# Exploring a nanobody interface with an LprI family protein

Our target is a lysozyme inhibitor LprI family protein from Acetobacteraceae, possibly a single domain of it.

Target sequence: MRKTLPLAILFSIASGAHLPLAEPAGQETDGCLAPLNTAAIVTCLDTEAEAWDQRLNTAYAALQKRIFPQQREPLRAAQRLWIHYRDANCRFYGAQDGSIRQIEVALCRRDMTRSRARELDAAMPAH

Starting nanobody: QVQLVESGGGLVQAGGSLRLSCAASGFTTSDYIMHWYRQAPGKEREWVAAIIGIFGSTHYADSVKGRFTISRDNAKNTVYLQMNSLKPEDTAVYYCNVNILQDDGNLEQYWGQGTQVTVSS

Co-folded model of the target and the binder:
Amino acid sequence: MRKTLPLAILFSIASGAHLPLAEPAGQETDGCLAPLNTAAIVTCLDTEAEAWDQRLNTAYAALQKRIFPQQREPLRAAQRLWIHYRDANCRFYGAQDGSIRQIEVALCRRDMTRSRARELDAAMPAH
Amino acid sequence: QVQLVESGGGLVQAGGSLRLSCAASGFTTSDYIMHWYRQAPGKEREWVAAIIGIFGSTHYADSVKGRFTISRDNAKNTVYLQMNSLKPEDTAVYYCNVNILQDDGNLEQYWGQGTQVTVSS
């Protein structure tokens, strides 16, 4: 189940308005773990996870068009199982004490979705 | 009092390896993100790697992926950066940074003094 982004919009992870003044001059290049607020970190990770989800869906659709017909149902079944596995796996990382669990769940979802999208891209038949 | 002390820097030839250590003290929570940053002369400080939470998931800048490894030893309260296949462009002061989650959802940031790494051609 995916959170909406309205709370995330309140916490800019881009430069300027809410970043600490002066000290970490290069912090802007380390992605979603740089902000000094949990909601901003989670929002950034959720945004990246959504972008990877779109890439994953594109790769899946393209792959379905290019594979042999007898491969189509196995791919569909594998993807269905993978979605359930991701959801269960990320719940495991989130079942802990401490508020950091929100960040760890968001990391889990982004990283697993990115890895699967890359896996399907790599499975694309070459020319 | 939160304190971070880096060590392990030095001079090494290109292709070589170094292991940096960051000894941490003064906090008791596991709700933190530990980072390595680096700053070369005349350049902005650049993020290198992070290790987060109880499970210790790791994250890397593209420029160091596959060459550097962040890890930690919770018994010693120490974070490491193993740097392999070093290049002259890795020359910098390396800083340990911890961001500690507060009850209000903000993270409070602390820095070490830095340790110099010099990679000669």

The site on the target has two parts. One runs from Glu28 to Ile41 and includes a loop formed by Pro35, Leu36 and Asn37. The other is largely helical and runs from Phe92 to Asp111. Numbering is sequential along each chain, with no antibody scheme applied.

All the structures and binding outcomes we will see are computational estimates, and none has been measured. Each step alters the best design so far, which we call the template.

## 1. p.Ile54His/p.Ser57Glu/p.Leu107Ile

Computed binding goes down sharply, so the starting design remains the template. In that design, the backbone of binder Ile54 hydrogen-bonds to target Glu104, binder Ser57 grazes target Leu107, and the binder's own Leu107 lies against target Leu36 and Asn37. The variant cannot be placed reliably, and we cannot tell which change is responsible.

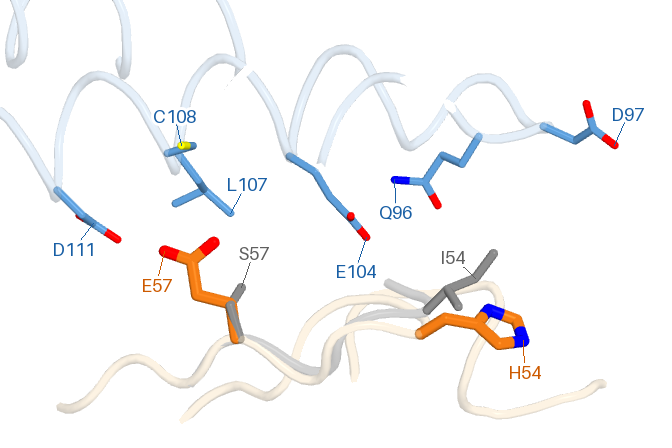
The p.Ile54His/p.Ser57Glu changes are overlaid on the earlier pose near target Gln96, Glu104 and Leu107, with old side chains gray, new ones orange and target residues blue. Only one of the repeated predictions is pictured each time, with dashes for its possible hydrogen bonds; only those that persist from model to model count as bonds in the text.

## 2. p.Asp31Asn/p.Leu107Asn

This pair is superior by the score and becomes the template. In CDR1, binder Asp31 simply rests on target Ile100, whereas Asn31 also touches Gly98 and hydrogen-bonds to the Ile100 backbone. In CDR3, Asn107 trades leucine's packing for a hydrogen bond to target Thr38, while still bonding to the Leu36 backbone. Neutral amides seem to suit these exposed polar groups, though either change could supply the gain.

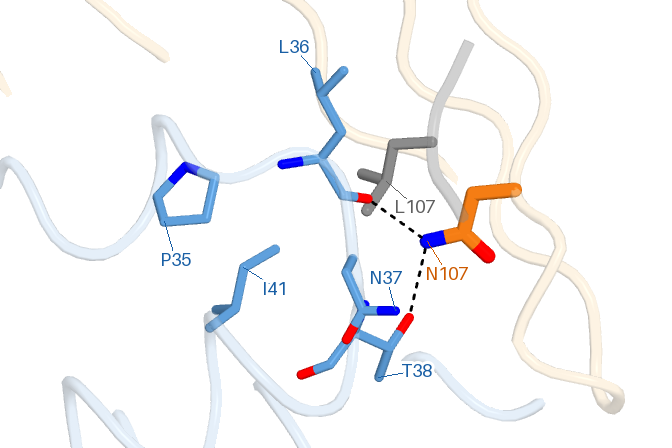
Binder p.Leu107Asn is shown beside target Leu36, Asn37 and Thr38.

## 3. p.Ile54Arg/p.Asn107Phe

Together these changes are predicted to be harmful, and we keep the template. Binder Arg54, like the isoleucine before it, only skims the target. Phe107 packs against target Leu36, Asn37, Ile41 and Ile103, but gives up the bond to Thr38. The pose shifts, and binder Trp47 loses target Gly31 and Ala34. Perhaps the ring fits only by displacing the nanobody, although we cannot separate the two changes.

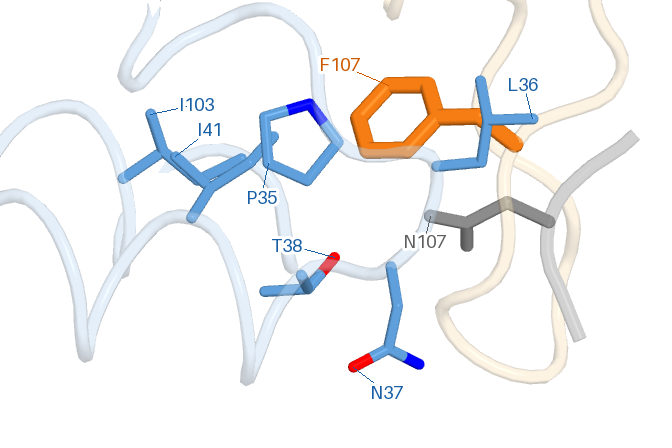
Binder p.Asn107Phe appears with target Leu36, Thr38, Ile41 and Ile103.

## 4. p.Glu108Val

Computed binding is essentially unchanged, and the template stands. Binder Glu108, in CDR3, has no stable contact with the target, and valine merely brushes target Leu36. A few contacts appear elsewhere without benefit, so this position appears to lie at the margin of the interface.

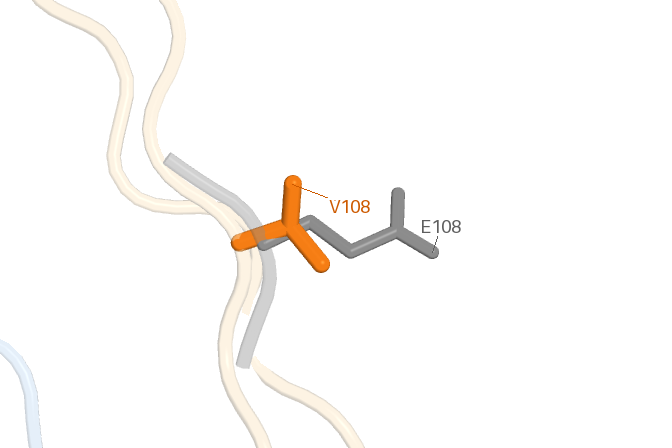
Binder p.Glu108Val is shown with no target residue near enough to draw.

## 5. p.Asn107Ile

The variant is inferior by the score, and asparagine stays. Binder Ile107 sits against target Leu36 and Asn37, but its hydrocarbon side chain cannot hydrogen-bond, and the links to Thr38 and the Leu36 backbone disappear. Binder Gly105 picks up bonds to Thr38, evidently without making up the loss. Since this is a lone change, it supports a preference for the polar amide here.

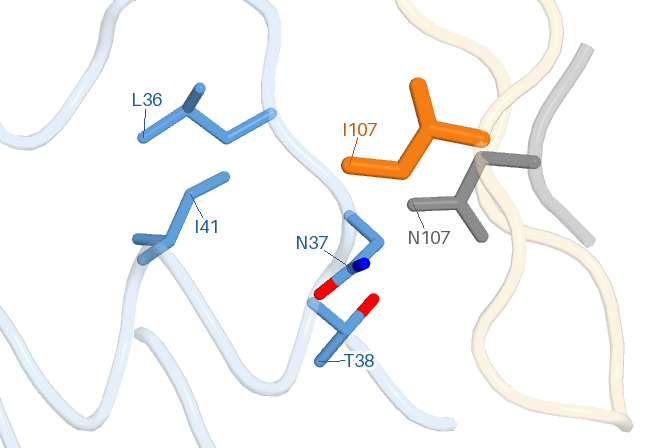
Binder p.Asn107Ile faces target Leu36, Asn37, Thr38 and Ile41.

## 6. p.Asn107Trp

Tryptophan is predicted to be very harmful and is discarded. Where binder Asn107 bonds to target Leu36 and Thr38, we now have no dependable pose to inspect. The large indole plausibly crowds a space that suits a small amide.

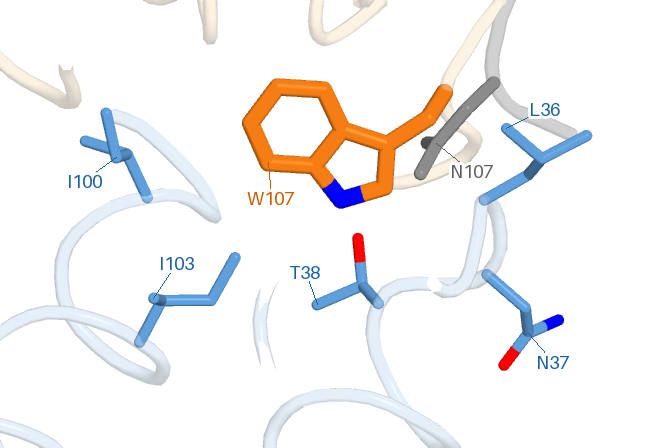
Binder p.Asn107Trp is superimposed on the earlier pose among target Leu36, Thr38, Ile100 and Ile103.

## 7. p.Ile52Asn

Computed binding goes down steeply, and we retain isoleucine. Binder Ile52, in CDR2, nestles among target Leu33, Ile100, Ile103 and Leu107, all of them hydrophobic. With asparagine, no convincing pose emerges. The likely reason is that an amide buried here would shed water without finding hydrogen-bond partners to replace it.

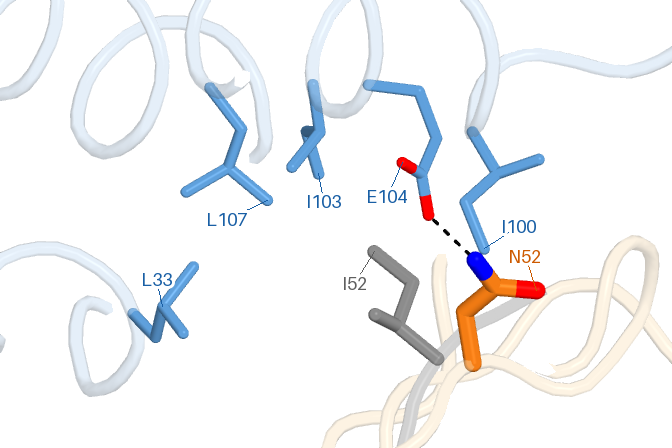
Binder p.Ile52Asn is surrounded by target Leu33, Ile100, Ile103 and Leu107.

## 8. p.His35Tyr

By the score, tyrosine is inferior, so the template holds. Binder His35, in CDR1, leans on target Leu33. Tyrosine preserves that contact and adds a hydrogen bond to the Leu33 backbone. But look at the neighbours: binder Trp47, Ile52 and Asn99 lose target Ala34, Ile103 and Leu36, respectively. The longer side chain may gain its bond by pushing the surrounding surfaces apart.

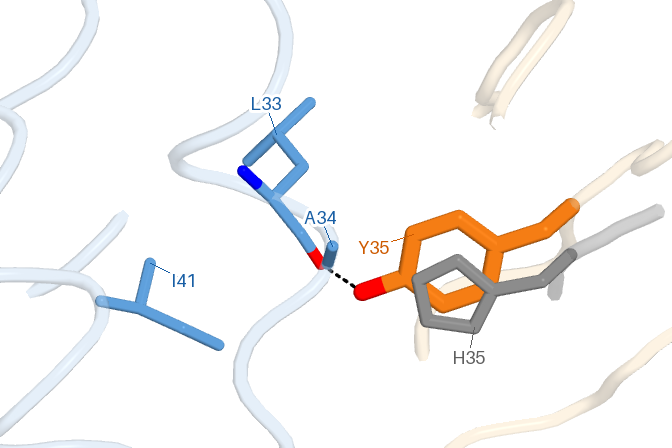
Binder p.His35Tyr lies near target Leu33, Ala34 and Ile41.

## 9. p.Asn31Gly/p.Gly105Ala

This combination is far inferior by the score and goes no further. Removing the binder's Asn31 side chain removes its bond to the target's Ile100 backbone and most of its packing. In CDR3, Gly105 just reaches target Asn37, while Ala105 holds no lasting contact. Adding or removing glycine alters a loop's freedom to bend, so either change could be disturbing loop shape.

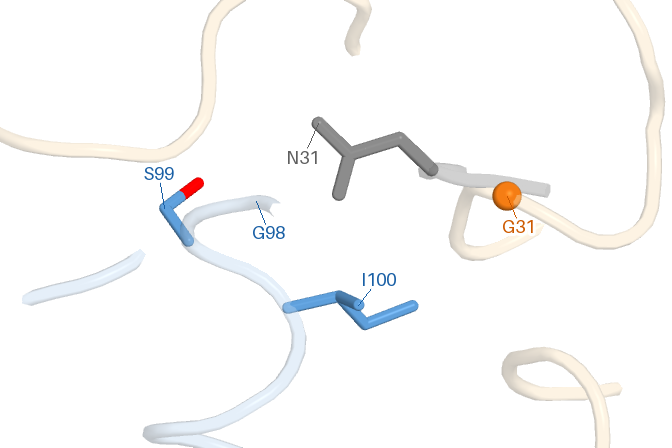
Binder p.Asn31Gly is seen beside target Gly98, Ser99 and Ile100.

## 10. p.Leu101Ile

Computed binding goes up, and we carry this change forward. Binder Leu101, in CDR3, packs against target Ile100, while isoleucine reaches both Ile100 and Ile103. The two side chains have the same size but branch differently, which suggests a better fit to the hydrophobic helix face. Binder His35 and Gln102 also gain hydrogen bonds, to target Leu33 and Ser99, although binder Asn31 loses its bond to Ile100.

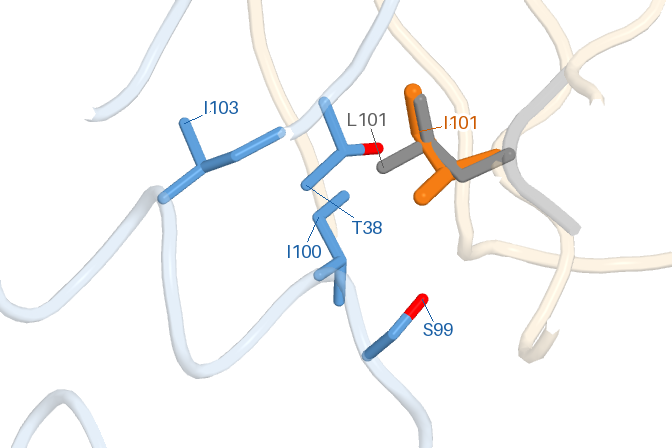
Binder p.Leu101Ile is shown near target Ile100 and Ile103, with the old binder overlaid on the new pose.

## 11. p.Ile54Val/p.Asn99Thr

These changes are predicted to be harmless but offer no gain, so we leave them behind. Binder position 54 stays peripheral with valine. In CDR3, Asn99 packs against target Leu36 and bonds to its backbone, whereas threonine hardly reaches it. Binder Gly105 gains a backbone bond to target Thr38, which may offset that loss.

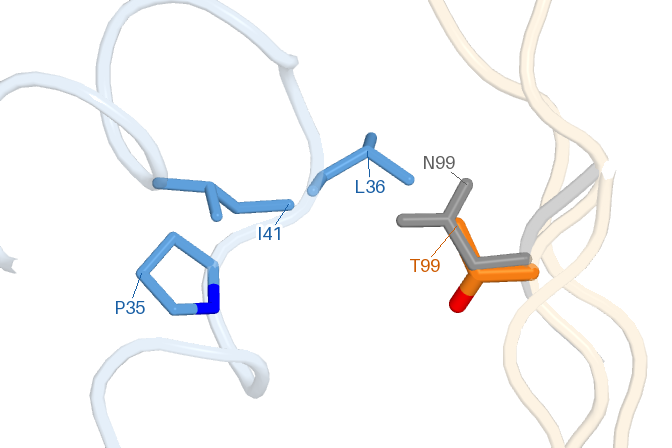
Binder p.Asn99Thr appears next to target Pro35, Leu36 and Ile41.

## 12. p.Ala50Ile

The change is predicted to be strongly harmful, and alanine stays. At binder position 50, in CDR2, both residues contact target Leu33. With isoleucine, however, binder His35 loses Leu33, and Trp47 and Asn99 lose target Gly31 and Leu36. A methyl group probably fills the available room already, so extra bulk acts as a wedge.

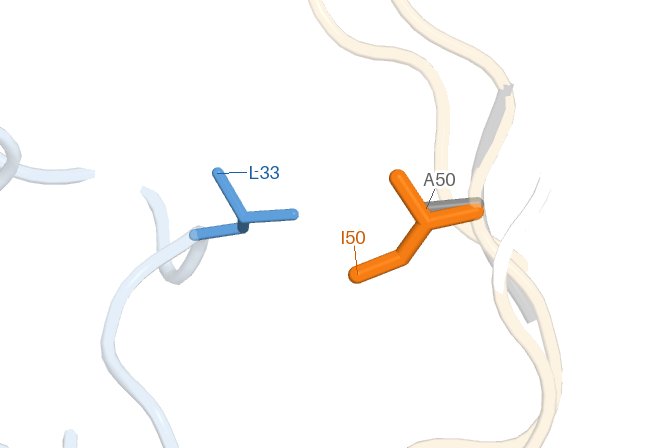
Binder p.Ala50Ile meets target Leu33, with the old binder placed onto the new pose.

## 13. p.Gly53Asn/p.Ile54Leu/p.Ser57Leu

Computed binding goes down a long way, and none of these CDR2 changes is kept. Binder positions 53 and 54 make only glancing contacts around target Glu104, before and after. Leu57 packs on target Tyr93, where serine only grazed target Leu107, while binder Asn99 loses its packing on target Leu36. These contacts do not explain so large a drop, though replacing glycine might strain the loop.

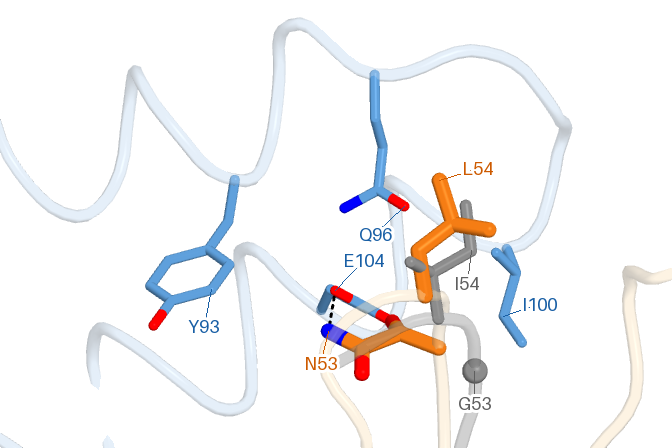
Binder p.Gly53Asn/p.Ile54Leu is drawn with target Tyr93, Gln96, Ile100 and Glu104.

## 14. p.Tyr32Ala/p.Ile54Arg/p.Asn99Tyr

The trio is predicted to be helpful and gives us a new template. Binder positions 32 and 54 remain at the fringe, near target Ile100 and Glu104. Position 99 differs most: asparagine engages only target Leu36, whereas tyrosine spreads across Ala34, Pro35 and Leu36 and bonds to the Ala34 backbone. A broad ring with a polar tip suits such a surface, but this step does not isolate its contribution. Binder Ile101, meanwhile, loses target Ile103.

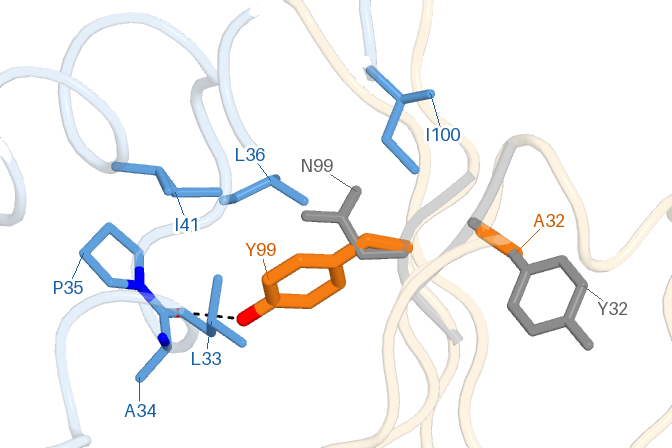
Binder p.Tyr32Ala/p.Asn99Tyr is shown with target Ala34, Pro35, Leu36 and Ile100.

## 15. p.Tyr99Asn/p.Asn107Ile

The result is greatly inferior by the score, and we keep the template. Binder Asn99 only skims the target's Leu33 to Leu36 stretch, losing tyrosine's packing and its bond to Ala34. Ile107 again forfeits the bonds to target Leu36 and Thr38. That change alone cost less on an earlier template, which hints that Tyr99 matters too.

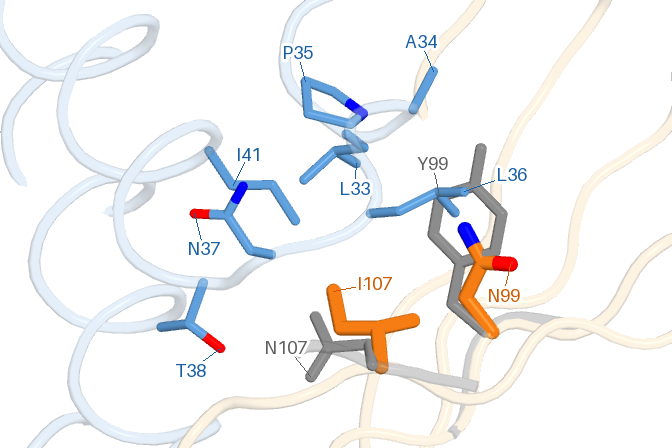
Binder p.Tyr99Asn/p.Asn107Ile appears along target Leu33 to Thr38, with the old binder superimposed on the new pose.

## 16. p.Asp103Glu

The score is about level, so the change is not adopted. Binder Asp103, in CDR3, scarcely reaches target Ser99, while the longer glutamate hydrogen-bonds to its backbone. Elsewhere, binder Lys65 loses a salt bridge to target Asp30, and the two effects may cancel.

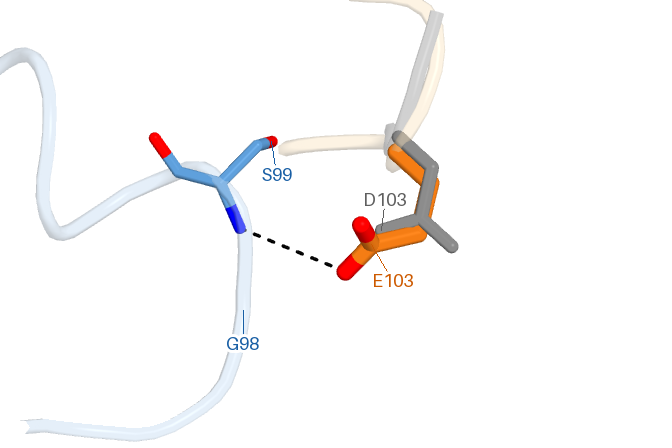
Binder p.Asp103Glu sits beside target Gly98 and Ser99.

## 17. p.His59Phe/p.Asp103Glu

Computed binding goes down, leaving the template in place. In CDR2, binder Phe59 contacts target Asp30, Leu33 and Leu107 just as histidine does, and Glu103, like aspartate, barely meets target Ser99. However, binder Tyr37 and Trp47 lose target Ala34, and Ala50 loses Leu33. Because glutamate alone is neutral, phenylalanine is the likelier cause. Histidine's smaller, polar ring may better suit this partly charged neighbourhood.

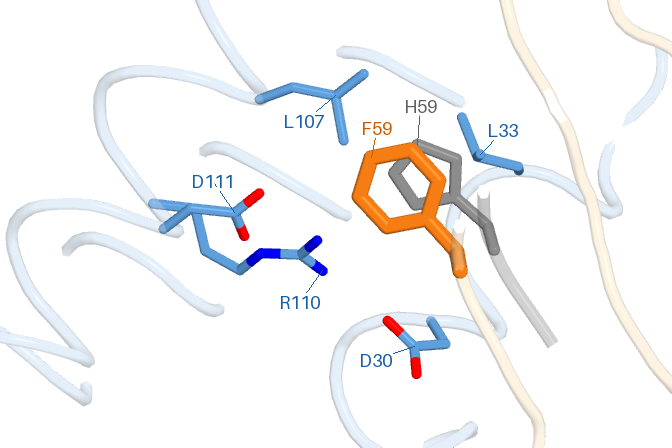
Binder p.His59Phe is shown among target Asp30, Leu33, Leu107, Arg110 and Asp111.

## What this target wants from a binder

The best design comes from step 14 and carries p.Asp31Asn/p.Tyr32Ala/p.Ile54Arg/p.Asn99Tyr/p.Leu101Ile/p.Leu107Asn. It is far superior to the start by the score, with a confidently predicted interface.

Final nanobody: QVQLVESGGGLVQAGGSLRLSCAASGFTTSNAIMHWYRQAPGKEREWVAAIIGRFGSTHYADSVKGRFTISRDNAKNTVYLQMNSLKPEDTAVYYCNVYIIQDDGNNEQYWGQGTQVTVSS

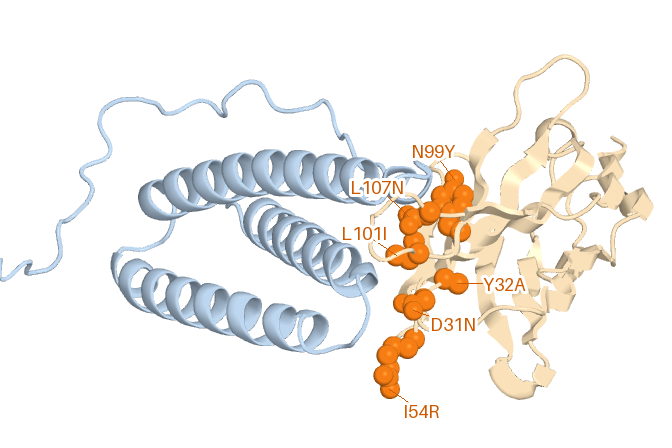
The final complex shows the target in pale blue and the binder in pale orange, with side chains that differ from the start as orange spheres.

The predictions favor a snug hydrophobic centre. Binder Ile52 fits among target Leu33, Ile100, Ile103 and Leu107, with Ile101 also resting on Ile100. Around target Leu33, they favor a small Ala50 and histidines at binder positions 35 and 59.

Along the target's Ala34 to Thr38 stretch, they favor packing combined with hydrogen bonds, from a small amide at binder position 107 and probably tyrosine at 99, supported by Gly105 and Asn106.

Other modelled contacts go untested. Binder Phe55 covers target Phe92 and Tyr93, while in the framework Tyr37 and Trp47 meet target Ala34, and Lys65 pairs with target Glu28 and Asp30. Binder positions 54, 103 and 108 appear more forgiving.

To preserve predicted binding, avoid a polar residue at binder position 52, extra bulk at 35 or 50, and hydrophobic replacements for Asn107. The predictions favor new contacts that leave the surrounding fit intact.